User: The target is a polyketide cyclase from Burkholderiales, possibly one domain of it: MRTLNITVTLAVEPDAVMAYAADPRNLPHWAPGFARGIEPEGDEWVVHTDQGPVRLWFTPPNADGILDHVVRLPNGEEIMNTMRVLAHESGSTVSFVLHQRAGMSEAQFEQDAELVRADLLNLKALLED

The starting design is a 70-residue minibinder: SEDEEIDTELRAEIISAQNILAHRRMHLKEAQERGASEEEIRSKQSKVAKYERKLAELQAIYEERQRAKQ

Predicted complex (target, then binder):
Amino acid sequence: MRTLNITVTLAVEPDAVMAYAADPRNLPHWAPGFARGIEPEGDEWVVHTDQGPVRLWFTPPNADGILDHVVRLPNGEEIMNTMRVLAHESGSTVSFVLHQRAGMSEAQFEQDAELVRADLLNLKALLED
Amino acid sequence: SEDEEIDTELRAEIISAQNILAHRRMHLKEAQERGASEEEIRSKQSKVAKYERKLAELQAIYEERQRAKQ
């Protein structure tokens, strides 16, 4: 079972990164491989993916750089994603911890890592422009 | 291996460039439909062109690396 800590650095202050990334409505803009669209539903969100709708619980806005969230699949499985924004020099580092789930092949894990890296690069590009 | 890590990073950069290019093309199209100023249109066209060049460069680097493995 592998774990990767995927990071990018941004020339943007942590508060500005948090203001954008902590709002789940922005997911389709920086994580389009996951979220085609998103709608609020109660205290959670419904995310429309290529594989159908899933539920998302997102950490409430905070001053601690926490972007943790839980994806709940239709079969009841929950995927906890640890994501953080840390001050780094005059900007920020964003970190996403990716875990290889039980039954996930090495190839699937590498593909997931590639997509997460692309999403963080999207976040960087959108915020730095 | 080091080669595998480089290729993984390049593929992620290509995917990201494709995503950002699509996003910028959408904003350009919206601005054109809205009747935005010539200055705004030129600015958005420049942002699209930047990512068209970036994507082409990344693809060329990736393709050269794949050929070198043959």

Where do they meet?

Expert: All structures and outcomes here come from computation, not experiment. The binder's first helix lies along a mostly helical site. At one end, binder Glu9 and Arg11 form salt bridges with target Arg117 and Glu114; at the other, binder Arg24 pairs with target Asp129. Between them, binder Ala12, Ile15, Ser16, Asn19, Ile20 and His23 cover a largely nonpolar strip around target Asn122.

User: Take Arg11Tyr + Ser16Val + His23Glu. On the target, the arginine pairs with Glu114, the serine hydrogen-bonds to Asn122, and the histidine touches Leu126. How well does this mutant bind?

Expert: Probably far less well, with no reliable placement. Losing both a salt bridge and hydrogen bonds may be responsible, though the replacements cannot be judged separately.

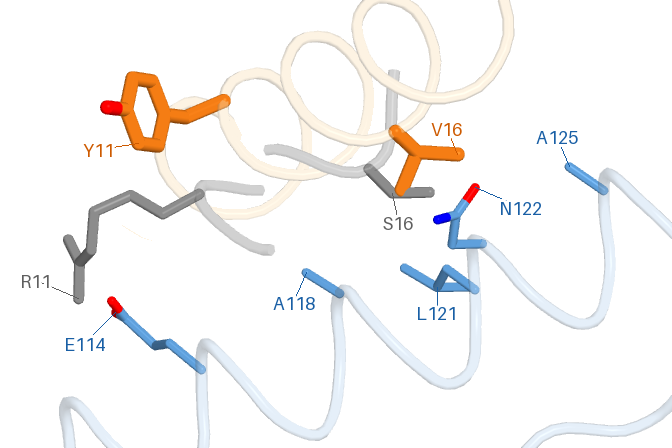
Ser16Val and Arg11Tyr near target Glu114, Ala118 and Asn122, with old side chains gray, new ones orange and target residues blue. Dashes in these pictures mark polar contacts in a single prediction; the discussion ignores those that don't recur across predictions.

User: Is Asn19Met an improvement? The asparagine rests against target Pro32 and Asn122.

Expert: No, it is a large predicted step backward, with no clear binding position. Methionine may be too long or too nonpolar to stand in for the amide.

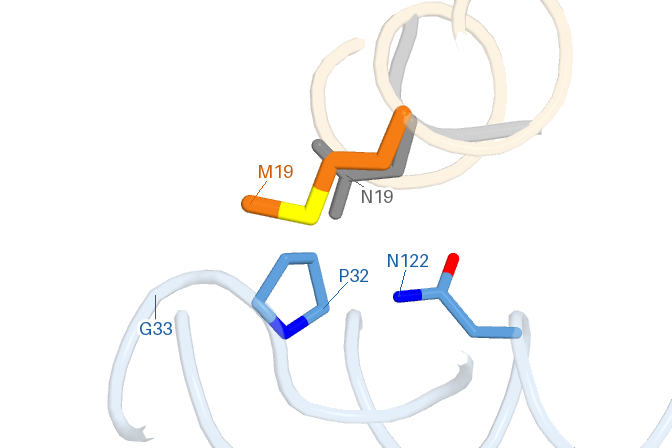
Asn19Met overlaid on the earlier pose, beside target Pro32, Gly33 and Asn122.

User: Glu9Ile + Ala12Thr + Asn19Ser changes residues touching target Arg117, Ala118 and Asn122, among others. How is the favorability of binding affected?

Expert: It drops sharply in the prediction, and the placement is uncertain. A lost salt bridge, crowding at binder position 12 or the missing amide could each contribute.

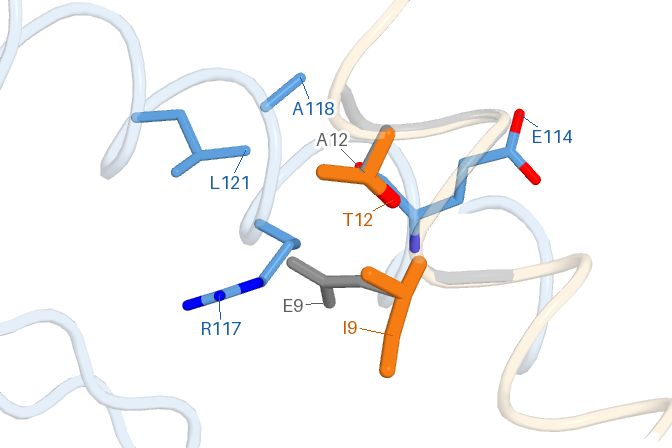
Ala12Thr and Glu9Ile overlaid on the earlier pose, near target Glu114, Arg117 and Ala118.

User: Binder Glu13 only grazes target Leu121. True or false: Glu13Lys weakens binding.

Expert: False, predicted binding strengthens, making this the best design so far. Lysine also just grazes Leu121, and binder Ala12 loses contact with target Ala118, so the contacts do not explain the gain.

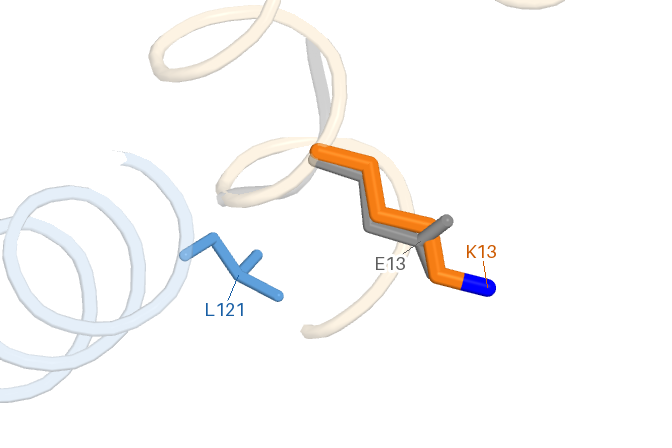
Glu13Lys beside target Leu121.

User: With Arg24Lys added, at the salt bridge to target Asp129, is the complex more or less stable?

Expert: Less stable, as modelled. Lysine keeps the bridge, but binder Ser16 loses contact with target Ala118. Arginine's broader charged group may seat the helix better.

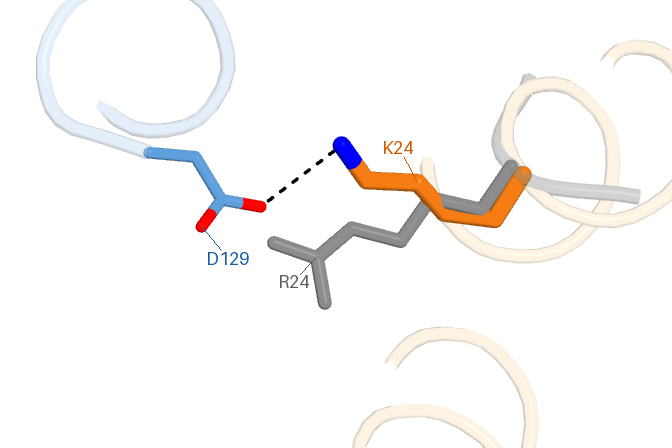
Arg24Lys beside target Asp129.

User: Binder His23 now touches target His29 and Leu126. How's binding affected by His23Phe?

Expert: Very negatively, by prediction. Phenylalanine keeps a ring while removing its polar atoms, but without a dependable structure the cause is unclear.

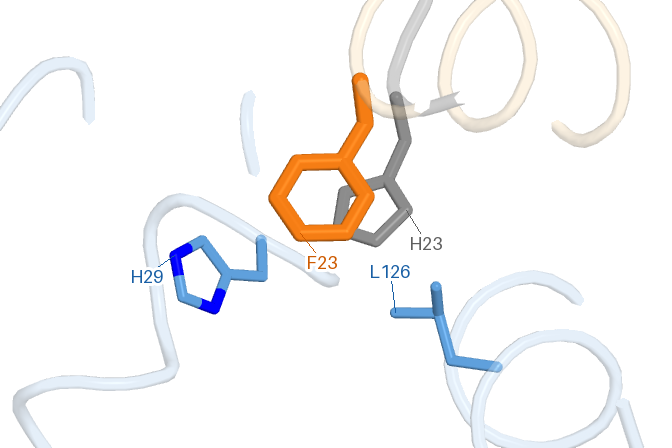
His23Phe beside target His29 and Leu126.

User: Glu9His + Ile20Pro + His23Gln alters the bridge to target Arg117 and the packing around target Leu126. How well does it bind?

Expert: Probably much less well, and no convincing complex emerges. Proline is a plausible culprit because it interrupts a helix's backbone hydrogen bonds, but it is not tested alone.

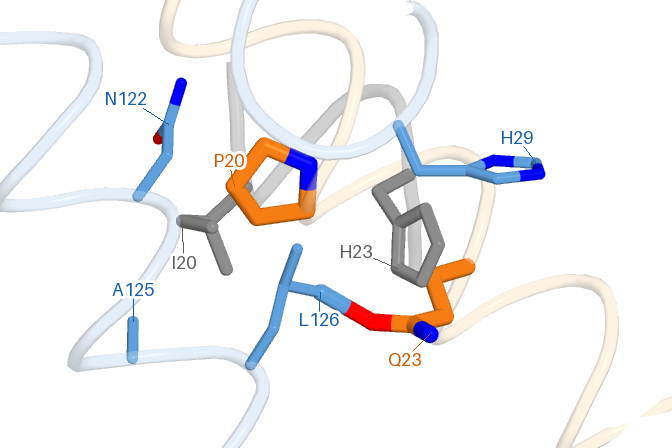
Ile20Pro and His23Gln near target His29, Asn122, Ala125 and Leu126.

User: Does Ala12Ile + Asn19Ser + His23Phe improve on the best design so far? On the target, the alanine touches Arg117, the asparagine now hydrogen-bonds to Asn122, and the histidine meets His29 and Leu126.

Expert: No, it is predicted to be far worse, with no settled position. Isoleucine may crowd the interface, and serine may fall short of target Asn122.

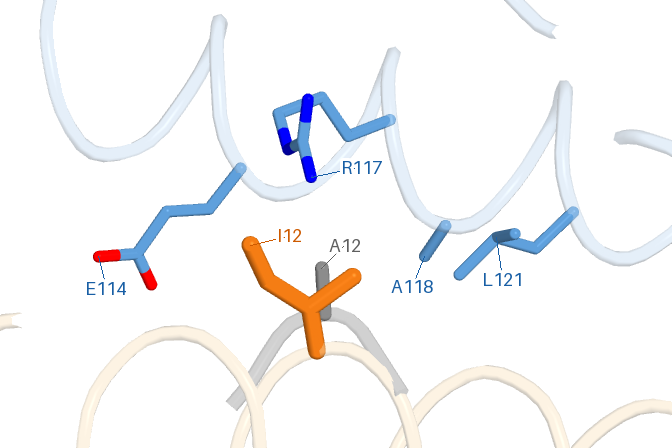
Ala12Ile near target Glu114, Arg117, Ala118 and Leu121.

User: Asn19Val replaces that same partner of target Asn122. What happens to the favorability of binding?

Expert: It is computed to fall steeply, leaving the placement unresolved. Valine's side chain, like methionine's, cannot reproduce the amide's hydrogen bonding, which may explain both results.

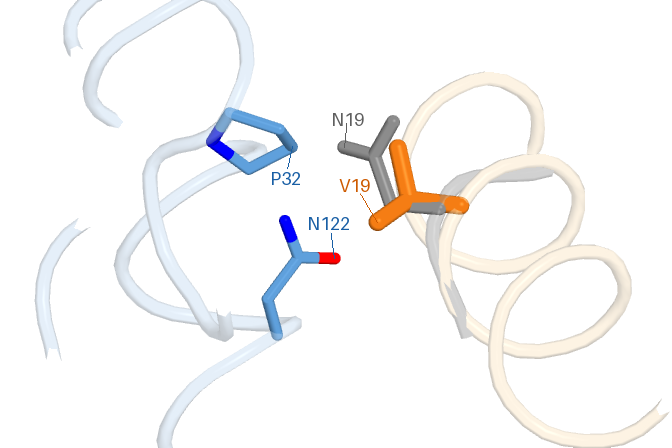
Asn19Val beside target Pro32 and Asn122.

User: Tyr51, on the binder's second helix, brushes target Ala125. True or false: Tyr51Lys weakens binding.

Expert: False; predicted binding barely shifts, and tyrosine stays. Lysine makes no lasting contact, suggesting that this light touch contributes little.

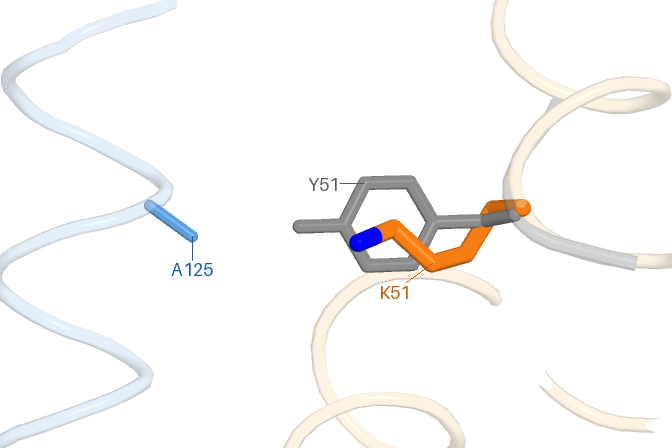
Tyr51Lys beside target Ala125.

User: Is the complex more or less stable with Ala12Tyr + Met26Ser + Tyr51Ile? The alanine sits against target Arg117, while the others skim target His29 and Ala125.

Expert: Much less stable, by prediction, with no trustworthy arrangement. Tyrosine may not fit where alanine does, though the accompanying replacements prevent a firm conclusion.

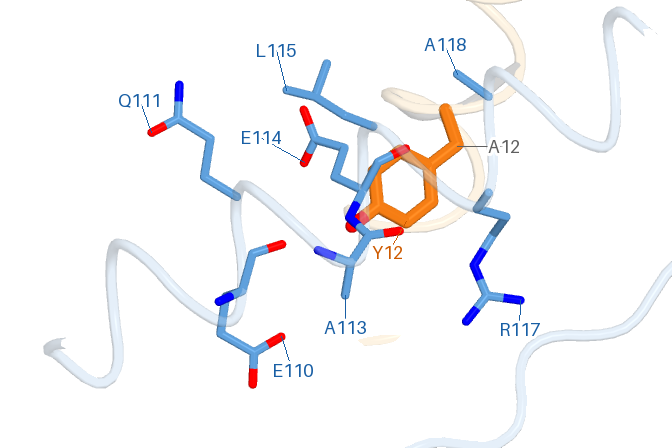
Ala12Tyr overlaid on the earlier pose, near target Glu114, Arg117 and Ala118.

User: How's binding affected by Ala12Ile + Ile20Met + His23Phe? The old residues' contacts include target Arg117, Ala125 and His29, respectively.

Expert: Very negatively in the model, which cannot place this mutant reliably. Reshaping three packing residues together may keep the helix from lying flat.

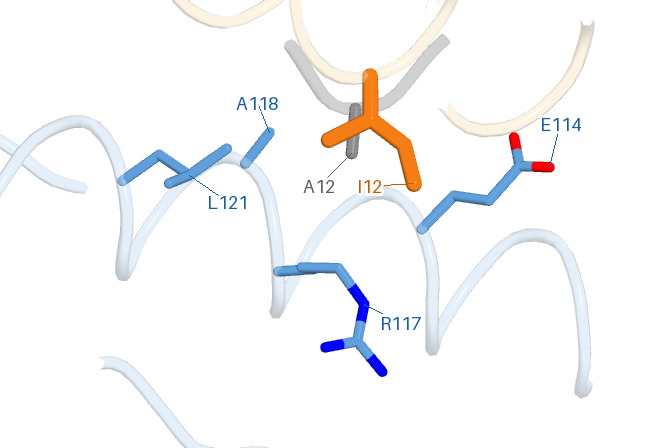
Ala12Ile among target Glu114, Arg117, Ala118 and Leu121.

User: In Thr8Ser + His23Phe + Glu52Lys, only the histidine starts with steady contacts, to target His29 and Leu126. How well does this mutant bind?

Expert: Probably far better, and it becomes the best design so far. Binder Ser8 hydrogen-bonds to target Glu114, Phe23 keeps the histidine's partners, and Lys52 makes no steady contact. Binder Lys50 gains a salt bridge and Tyr51 a hydrogen bond, both to target Asp129, while binder Ile15 leaves target Glu114. Anchoring both ends may explain the gain. Since His23Phe alone fares badly, its effect seems to depend on context.

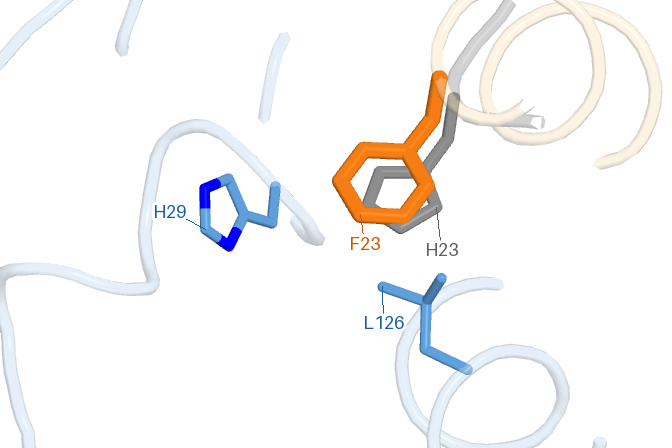
His23Phe beside target His29 and Leu126.

User: Is Ile6Glu + Ser8Glu + Ile20Met an improvement on that? Binder Ile6 has no steady partner, Ser8 bonds to target Glu114, and Ile20 nestles against target Asn122, Ala125 and Leu126.

Expert: No, a large predicted step backward. The binder sits differently, with Met20 against target Val70, Glu78 and Met80 and neither new glutamate engaged. Repulsion between binder Glu8 and target Glu114 may disfavor the original position.

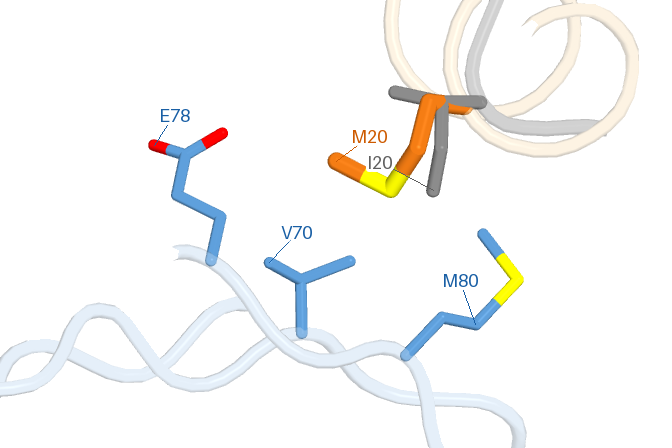
Ile20Met, with the binders overlaid, near target Val70, Glu78 and Met80.

User: Binder Ser16 touches target Ala118 and Leu121 and hydrogen-bonds to Asn122. How does Ser16Ala affect the favorability of binding?

Expert: It is predicted to plunge, with no well-defined complex. Only a hydroxyl is removed, so its hydrogen bond is probably important.

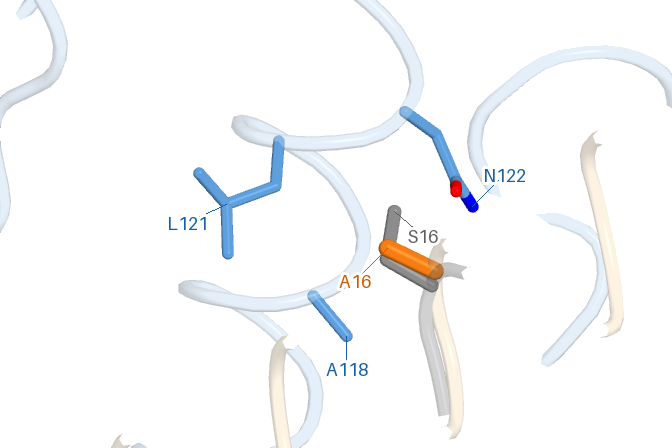
Ser16Ala beside target Ala118, Leu121 and Asn122.

User: True or false: Ser8Glu + Met26Lys + Tyr51Leu weakens binding. The serine and tyrosine bond to target Glu114 and Asp129; the methionine has no steady contact.

Expert: True, expected binding is far weaker and the placement doubtful. Giving up hydrogen bonds at both ends, while bringing like charges together at one, could account for it.

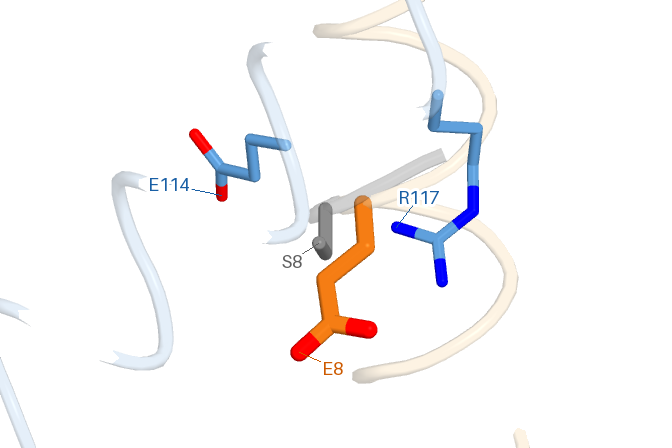
Ser8Glu near target Glu114 and Arg117.

User: Would Lys13Glu + Met26Glu + His27Gln make the complex more or less stable? The lysine grazes target Leu121, and the others lack steady contacts.

Expert: More stable, as predicted, so this is now the best design so far. Binder position 13 returns to glutamate and still grazes Leu121, and the other two remain unengaged. The contacts offer no explanation.

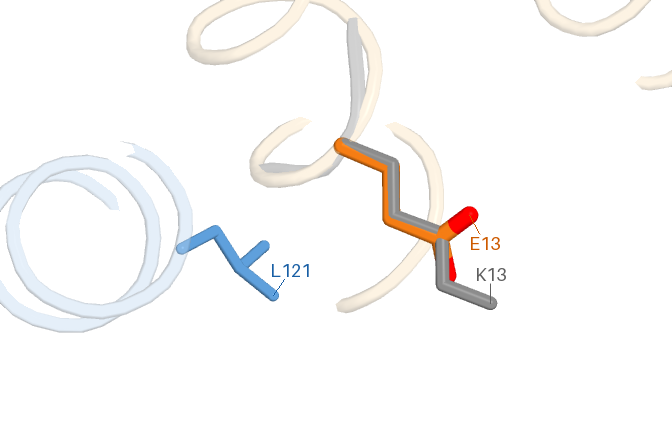
Lys13Glu beside target Leu121.

User: How's binding affected by Phe23Ile + Arg24Asn + Tyr51Ser? The phenylalanine meets target His29 and Leu126, and the others hold target Asp129.

Expert: Negatively, by prediction. Isoleucine keeps the ring's partners, but binder positions 24, 50 and 51 all release Asp129. That probably outweighs binder Ala12's added contacts with target Glu114 and Ala118.

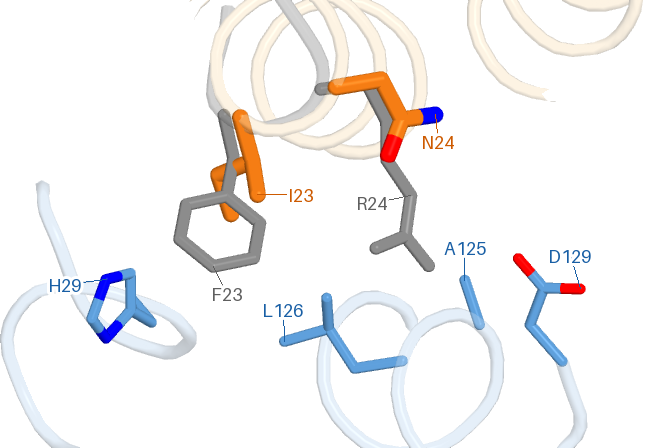
Phe23Ile and Arg24Asn near target His29, Leu126 and Asp129.

User: Ile20Asn replaces the side chain lying against target Asn122, Ala125 and Leu126. How well does it bind?

Expert: Probably far less well. The new asparagine hydrogen-bonds to target Asn122, but the nonpolar packing disappears and binder Asn19 loses its hold on Asn122. One new bond apparently cannot repay those losses.

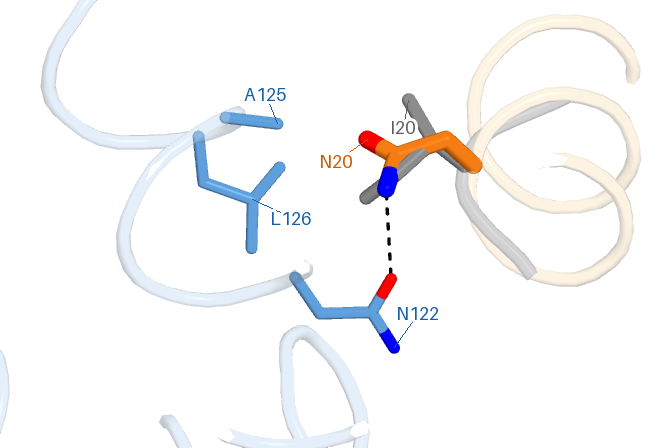
Ile20Asn beside target Asn122, Ala125 and Leu126.

User: Which design is best overall, and what does this target want?

Expert: The best carries Thr8Ser + His23Phe + Met26Glu + His27Gln + Glu52Lys and is predicted to bind far better than the start: SEDEEIDSELRAEIISAQNILAFRREQLKEAQERGASEEEIRSKQSKVAKYKRKLAELQAIYEERQRAKQ

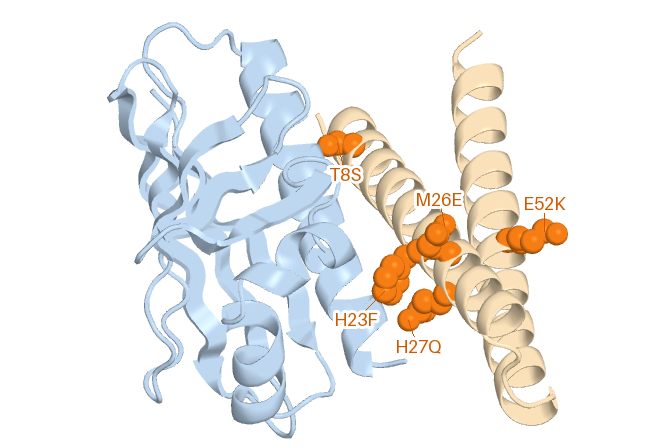
The final complex, with the target pale blue, the binder pale orange and side chains that differ from the start as orange spheres.

In the center, the predictions favor binder Ser16 and Asn19 hydrogen-bonding to target Asn122, surrounded by nonpolar side chains: a small Ala12, Ile15 against target Ala118, and Ile20 against target Ala125 and Leu126. Binder Phe23 covers target His29 and Leu126, but is favored only in combination.

At the ends, they favor hydrogen-bond donors and positive charges facing the target's acids: binder Ser8 and Arg11 for Glu114, and binder Arg24, Lys50 and Tyr51 for Asp129.

They disfavor removing the binder's Ser16 hydroxyl or Asn19 amide, making position 20 polar, or even swapping Arg24 for lysine. Bulk at position 12, glutamate at 8 and proline within the helix also look best avoided, though that evidence comes only from combined replacements.